# Exploring a nanobody interface with a Streptomycetaceae isomerase

Target, 5-carboxymethyl-2-hydroxymuconate Delta-isomerase: MPHITIDYSGELEAAFDRRAFVRELHPMVLARTGSAGVCKTFCRPAAETYAGEGEAGPVAFVHVEVGLLPGRPEPLKARLAEQVLALLDKHLPAAASPGGEVIRSAEIRDLAASYRLRNARRAVPVPHGSGG

Starting nanobody (VHH): ELQLVESGGGLVQAGGSLTVSCAASGFTFGIETFGWSRQAPGKERELVAMILTSGTTYYADTVEGRFTISRDNAKNTLYLQMNSLKPEDTAMYYCVAVEVRRGRGSEYWKYYWGQGTQVTVSG

Here is the predicted structure of the unmutated complex.
């Protein structure tokens, strides 16, 4: 089951339609990775952001991390990261952000071997296509 | 109550083509996405194609360029056209529907699965 976090500058709250983004992100991730599970995504607004090259100037960030169970080849993960960036471009305001830019980044990482998921099957009583 | 029924599976020679279909009936409120998944013997189930209400499609790397997902909203039917079939495509193919449900301050996704249709590709 993919574990996804979206860190974004809090000033983007109104301009970044995270709901629309996630509704497209999940099917894309599941299809590209062949995952049978469901994605879970946490949207985390940053109260403050700092650019390393300047003290002033409005710089906003969006970073998406997709955690997958290990075993997928690096080219697939790199391509998935590019697809996440393309999807971000679709769902963020164009470079019309007042006075600044929105820096976008994406990373696909393998979840550690210690990763555990305690199932909450309350909303899906039917077996996951096993025919049960 | 949503029901998904697949049909059109069968035996086909490598390099051949096959179309499987999925009839959806019952309550479809909140369905955002339909798709196809497959499970080969001894392997985990994998999603191979998804189609959003917008018409946007996504494919697994292993089938991209060979498979085409489509839907006919008037007939409430989902299709998977499979071309250039390989023995590795042998699997039980399942229709899937994704309902977006809202909780307090969040959304979650409920999956509905059909019973599957067998596709066997002989080399």
């Amino acid at each position: 089951m993919p574990h996804i976090t979206i860190d974004y500058s809090g000033e983007l709250e109104a301009a970044f339609d995270r709901r629309a983004f996630v509704r497209e992100l999940h099917p894309m991730v599941l299809a590209r990775t062949g995952s049978a599970g469901v994605c879970k995504t946490f949207c985390r607004p940053a109260a403050e952001t700092y650019a390393g090259e300047g003290e002033a100037g409005p710089v906003a960030f969006v970073h998406v991390e997709v955690g997958l169970l290990p075993g997928r080849p690096e080219p697939l993960k790199a391509r998935l990261a590019e697809q996440v960036l393309a999807l971000l471009d679709k769902h963020l305001p164009a470079a019309a952000s007042p006075g600044g830019e929105v820096i976008r980044s994406a990373e696909i990482r393998d979840l550690a071997a210690s990763y555990r998921l305690r199932n909450a099957r309350r909303a899906v009583p039917v077996p996951h296509g096993s025919g049960g | 109550e949503l029901q998904l029924v697949e049909s059109g599976g069968g035996l086909v020679q490598a390099g051949g083509s096959l179309t499987v279909s999925c009839a959806a009936s019952g309550f479809t409120f909140g369905i955002e996405t339909f798709g196809w998944s497959r499970q080969a013997p001894g392997k985990e189930r994998e999603l191979v194609a998804m189609i959003l209400t917008s018409g946007t499609t996504y494919y697994a790397d292993t089938v991209e360029g060979r498979f085409t997902i489509s839907r006919d909203n008037a007939k409430n039917t989902l299709y998977l056209q499979m071309n250039s079939l390989k023995p590795e495509d042998t699997a039980m193919y399942y229709c899937v529907a994704v309902e977006v449900r809202r909780g307090r301050g969040s959304e979650y996704w409920k999956y509905y699965w059909g019973q599957g249709t067998q596709v066997t590709v002989s080399g």

The site centred on a helical stretch of the target from R19 to R32, the following loop through V38, and R79 on another helix. Binder CDR2 lay against target E24, P27 and M28, CDR3 reached from target R19 to V38, and framework D61 and E64 formed salt bridges with target R32 and R79.

Nothing here was measured: the structures were predicted, and every binding outcome was inferred from them. Numbering is sequential along each chain, with no antibody scheme, and residues are the binder's unless assigned to the target.

## Y58Q and W109H

Y58 in CDR2 hydrogen-bonded to target E24 and touched P27 and M28 on the same helix, while W109 in CDR3 rested against target R23, H26 and P27. Replacing both lowered predicted affinity, so the start remained the working design. The candidate could not be placed reliably, possibly because two broad aromatic surfaces were lost.

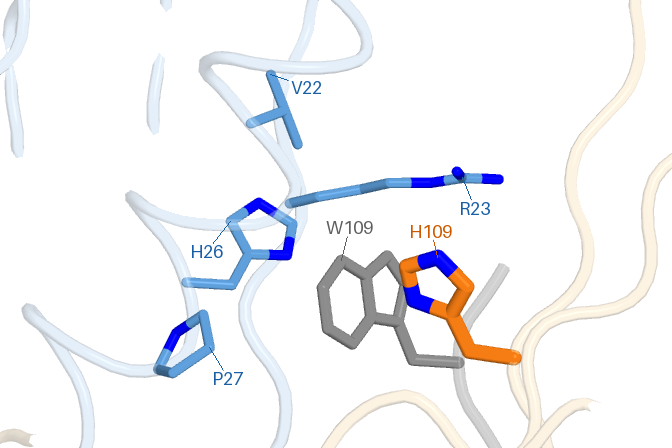
W109H overlaid on the earlier pose, with the old side chain gray, the new one orange and target V22, R23, H26 and P27 blue. Dashes in these pictures mark polar contacts in a single prediction; the text goes by what most predictions agree on, which may be fewer bonds.

## L52N, Y59A, R102T and K110G

In CDR2, L52 touched target E24 and P27, and Y59 made a backbone hydrogen bond with target R32. In CDR3, R102 sat near target R19 and K110 grazed target P125. Computed binding went down, and the candidate was dropped. With no dependable pose, losing leucine's nonpolar contact was only one possible cause.

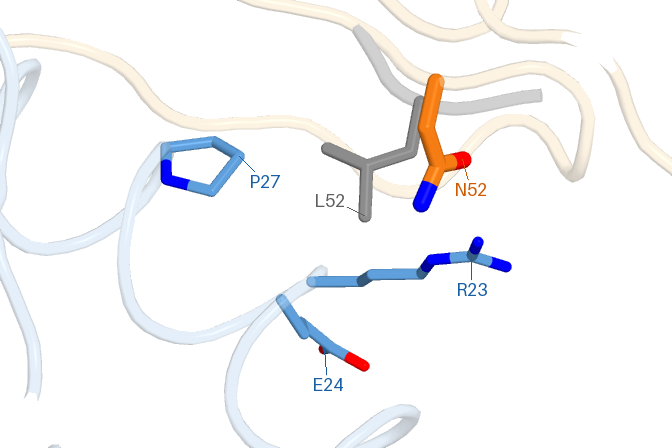
L52N overlaid on the earlier pose, beside target R23, E24 and P27.

## W109Y

Tyrosine replaced the tryptophan lying against target R23, H26 and P27. Predicted affinity was about the same, and W109 stayed. A smaller aromatic ring may suffice here, although the candidate's pose was uncertain.

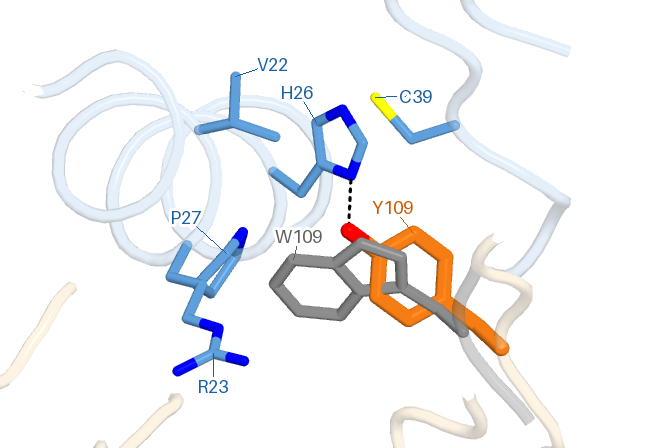
W109Y with target V22, R23, H26 and P27.

## Y59W and Y111W

Y59 had its backbone bond with target R32, and Y111 in CDR3 leaned on target V38. With tryptophan at both, computed binding hardly moved, and neither was kept. W111 touched target L30 as well as V38, but W59 only brushed target A31 and R32, and binder T33 lost contact with target P27. Gains and losses may have cancelled.

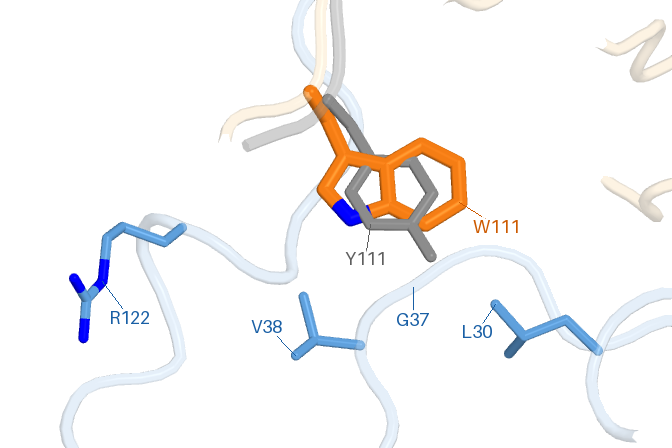
Y111W with target L30, G37 and V38.

## E32S and W109M

E32 in CDR1 formed a salt bridge with target R23, which W109 also touched. This candidate had lower predicted affinity and was set aside. No trustworthy pose emerged; losing the charge, the ring or both could have been responsible.

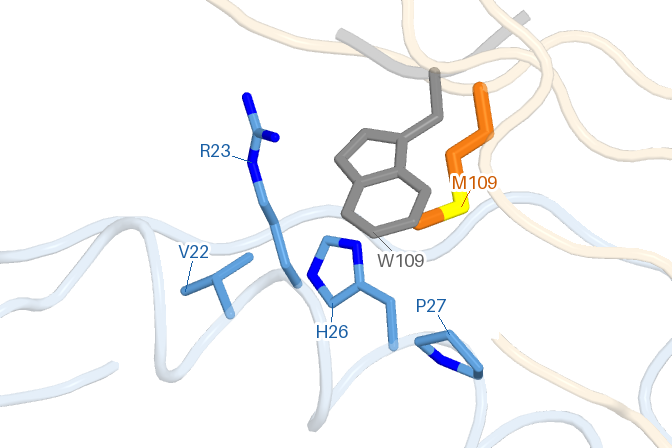
W109M with target V22, R23, H26 and P27.

## V100I

V100 in CDR3 only just reached target R23. Computed binding went up with isoleucine, which entered the working design. I100 settled against that arginine, suggesting that one extra carbon closed a gap beside the nonpolar stem of its side chain.

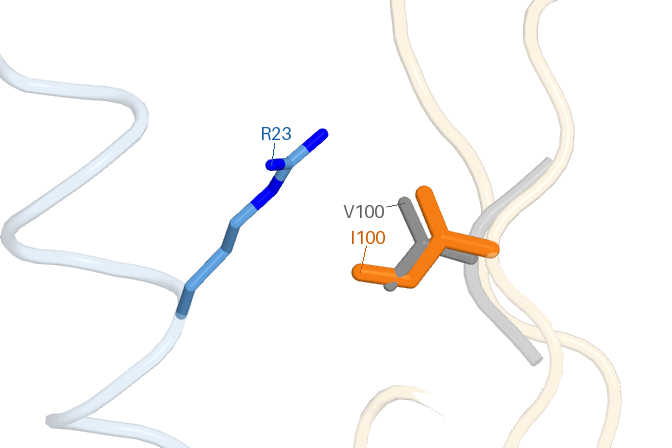
V100I with target R23.

## E32N and Y111R

E32 now only grazed target R23, while Y111 still lay on target V38. Predicted affinity was lower after these replacements, and the pair was discarded. The pose was too uncertain for contacts to explain why.

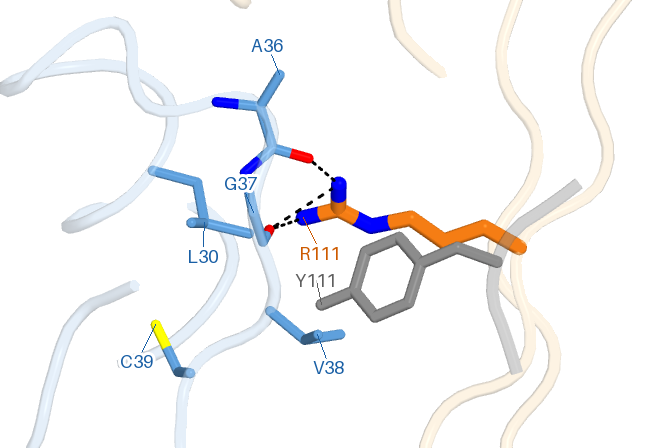
Y111R with target L30, A36, G37 and V38.

## S106G, E107D, Y108I and Y111R

Within CDR3, S106 and Y108 had no lasting target contact, E107 formed salt bridges with target R19 and R23, and Y111 touched target V38. Computed binding went up, and all four replacements were carried forward.

R111 hydrogen-bonded to the backbone of target A36 and G37. D107 kept only the bridge to target R19, and Y58 lost contact with target P27. Arginine suits exposed backbone carbonyls, so the loop bonds plausibly helped. However, Y111R had also appeared in the preceding loss and was never tested alone.

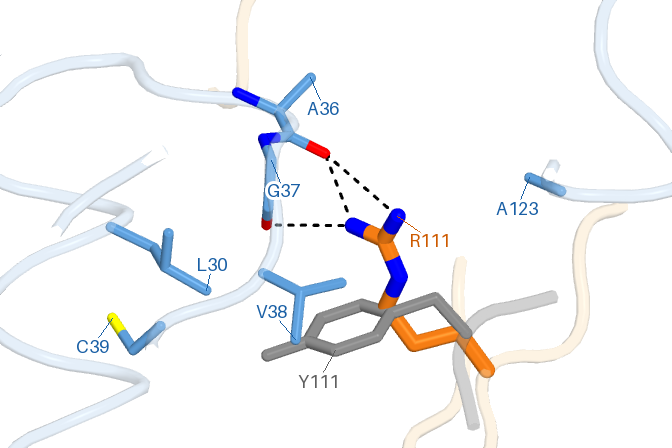
Y111R with target L30, A36, G37, V38 and A123.

## R104P

R104 in CDR3 had no consistent partner on the target. Proline left predicted affinity essentially unchanged and was not adopted. It found no partner either, suggesting that this side chain contributed little.

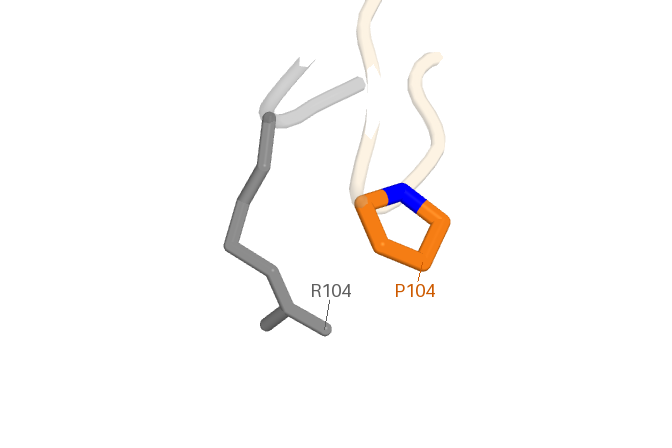
R104P, with no target residue near enough to draw.

## D107N and R111S

D107 paired with target R19, and R111 bonded to the backbone of target A36 and G37. Computed binding went down sharply, so both were retained. No reliable pose was found, but asparagine cannot form a salt bridge and serine has little reach, so CDR3 may have lost two anchors together.

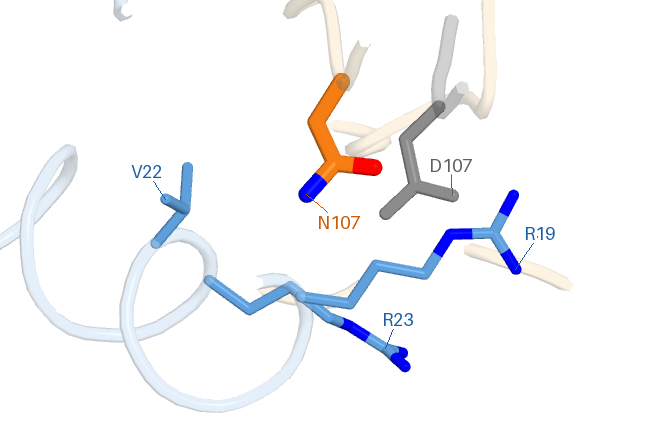
D107N overlaid on the earlier pose, beside target R19, V22 and R23.

## E32D, G106S, W109F and R111W

E32 brushed target R23, G106 had no stable contact, W109 covered target V22, R23 and H26, and R111 held the target loop. Predicted affinity was far lower, and the working design stood. The complex was poorly defined. Losing arginine's hydrogen bonds would fit this result and the previous one, though neither isolated it.

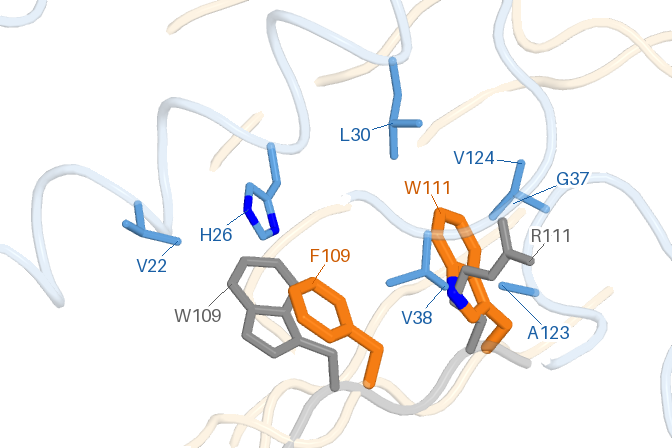
R111W and W109F with target V22, H26, L30, G37 and V38.

## M50F

M50 in CDR2 nestled against target P27 and A31. This single replacement sent computed binding steeply down, and methionine stayed. No convincing pose resulted; a rigid ring probably could not fit where a flexible chain had followed the helix surface.

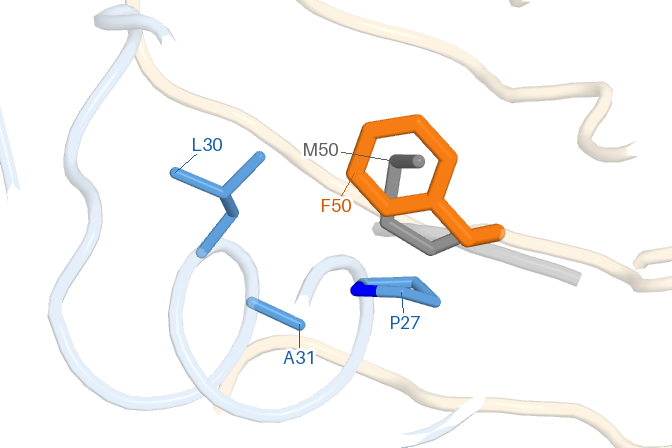
M50F with target P27, L30 and A31.

## R102P and W109F

R102 held a positive charge near the likewise positive target R19, and W109 contacted target V22, R23 and H26. The candidate showed much lower predicted affinity and was dropped. Without a credible pose, the loss could not be traced to either replacement.

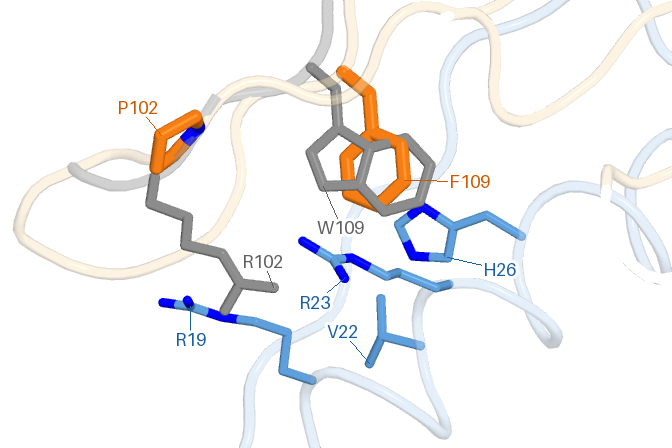
W109F and R102P with target R19, V22, R23 and H26.

## R102P and G103R

R102 still sat near target R19, while neighbouring G103 made no persistent contact. Computed binding went up, and both replacements joined the working design. P102 lightly touched target R23, and R103 made a backbone hydrogen bond with target R19. Relieved repulsion and a reshaped loop may have acted together, since R102P had not been enough alongside W109F.

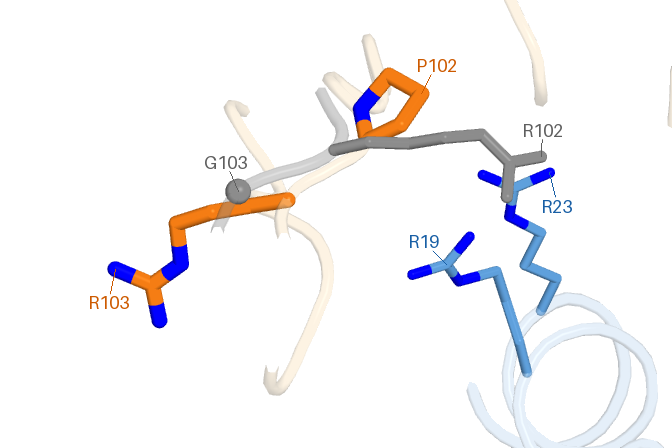
R102P and G103R with target R19 and R23.

## T57A and W109F

T57 in CDR2 had no regular target partner, while W109 lay across target V22, R23, H26 and P27. Predicted affinity came out higher, and both were adopted. A57 also lacked a partner, and F109 kept all those contacts except target P27, so contacts did not explain the gain. W109F had featured in two large losses, suggesting that the accompanying residues mattered.

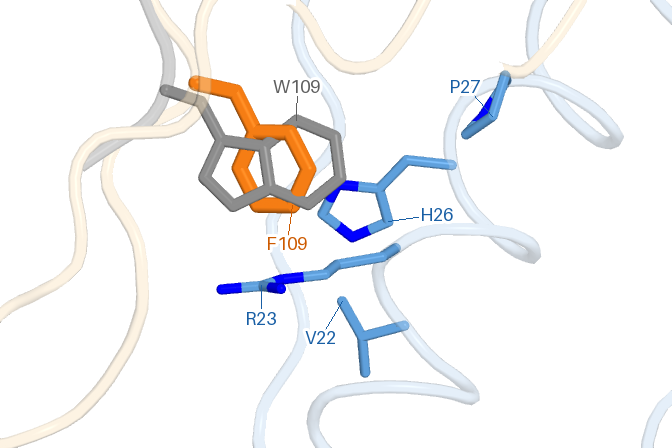
W109F with target V22, R23, H26 and P27.

## Y58A and Y59M

Y58 hydrogen-bonded to target E24 and touched target M28, and Y59 kept its backbone bond with target R32. Computed binding went far down, and the tyrosines stayed. The pose was unresolved, but losing the ring and hydroxyl of Y58 was a plausible cause, consistent with the candidate containing Y58Q.

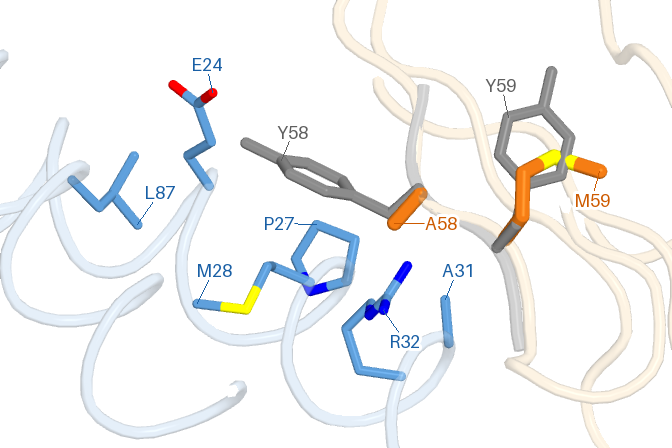
Y58A and Y59M overlaid on the earlier pose, beside target E24, P27, M28, A31 and R32.

## R104P and G105K

Neither R104 nor G105 in CDR3 engaged the target steadily. Replacing them gave higher predicted affinity, and the pair was kept. P104 skimmed target R19 and K105 had no lasting contact, but G106 gained a backbone hydrogen bond with target R19. The benefit probably came through loop shape. R104P alone had been neutral earlier, so G105K or the intervening replacements may have mattered.

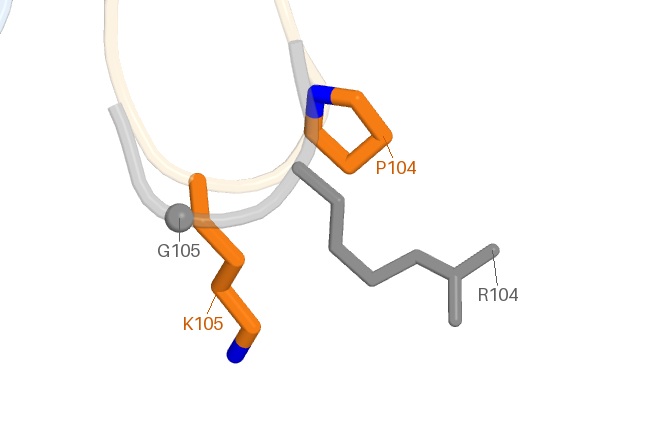
R104P and G105K, with no target residue near enough to draw.

## The resulting design

Best design overall: ELQLVESGGGLVQAGGSLTVSCAASGFTFGIETFGWSRQAPGKERELVAMILTSGTAYYADTVEGRFTISRDNAKNTLYLQMNSLKPEDTAMYYCVAVEIRPRPKGDIFKRYWGQGTQVTVSG

It carried T57A, V100I, R102P, G103R, R104P, G105K, S106G, E107D, Y108I, W109F and Y111R. Its predicted affinity was far higher than the start's, and its interface was modelled with confidence.

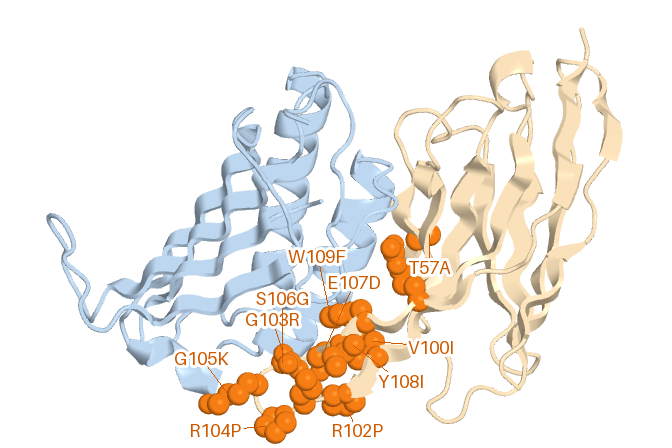
The whole final complex, with the target pale blue, the binder pale orange and side chains that differ from the start as orange spheres.

## What this target wants from a binder

Along the target helix, the predictions favored fitted nonpolar and aromatic side chains: flexible M50 on target P27 and A31, L52 and Y58 around target E24, I100 on target R23, and a ring at 109 over target V22, R23 and H26.

They also favored acidic partners for the target's arginines, with D107 meeting target R19 and R23 in the final model. The framework supplied others, never varied: D61 for target R79, and E64 for target R32 and R79. Backbone hydrogen bonds completed the interface, linking R103 and G106 to target R19, and the long R111 to target A36 and G37.

The clearest thing to avoid was a bulky ring at 50. Combined replacements also argued against stripping the CDR2 tyrosines, removing the charges at 107 and 111 together, or leaving an arginine at 102 beside target R19. CDR3 replacements were best judged in combination, since the same one could accompany either higher or lower predicted affinity.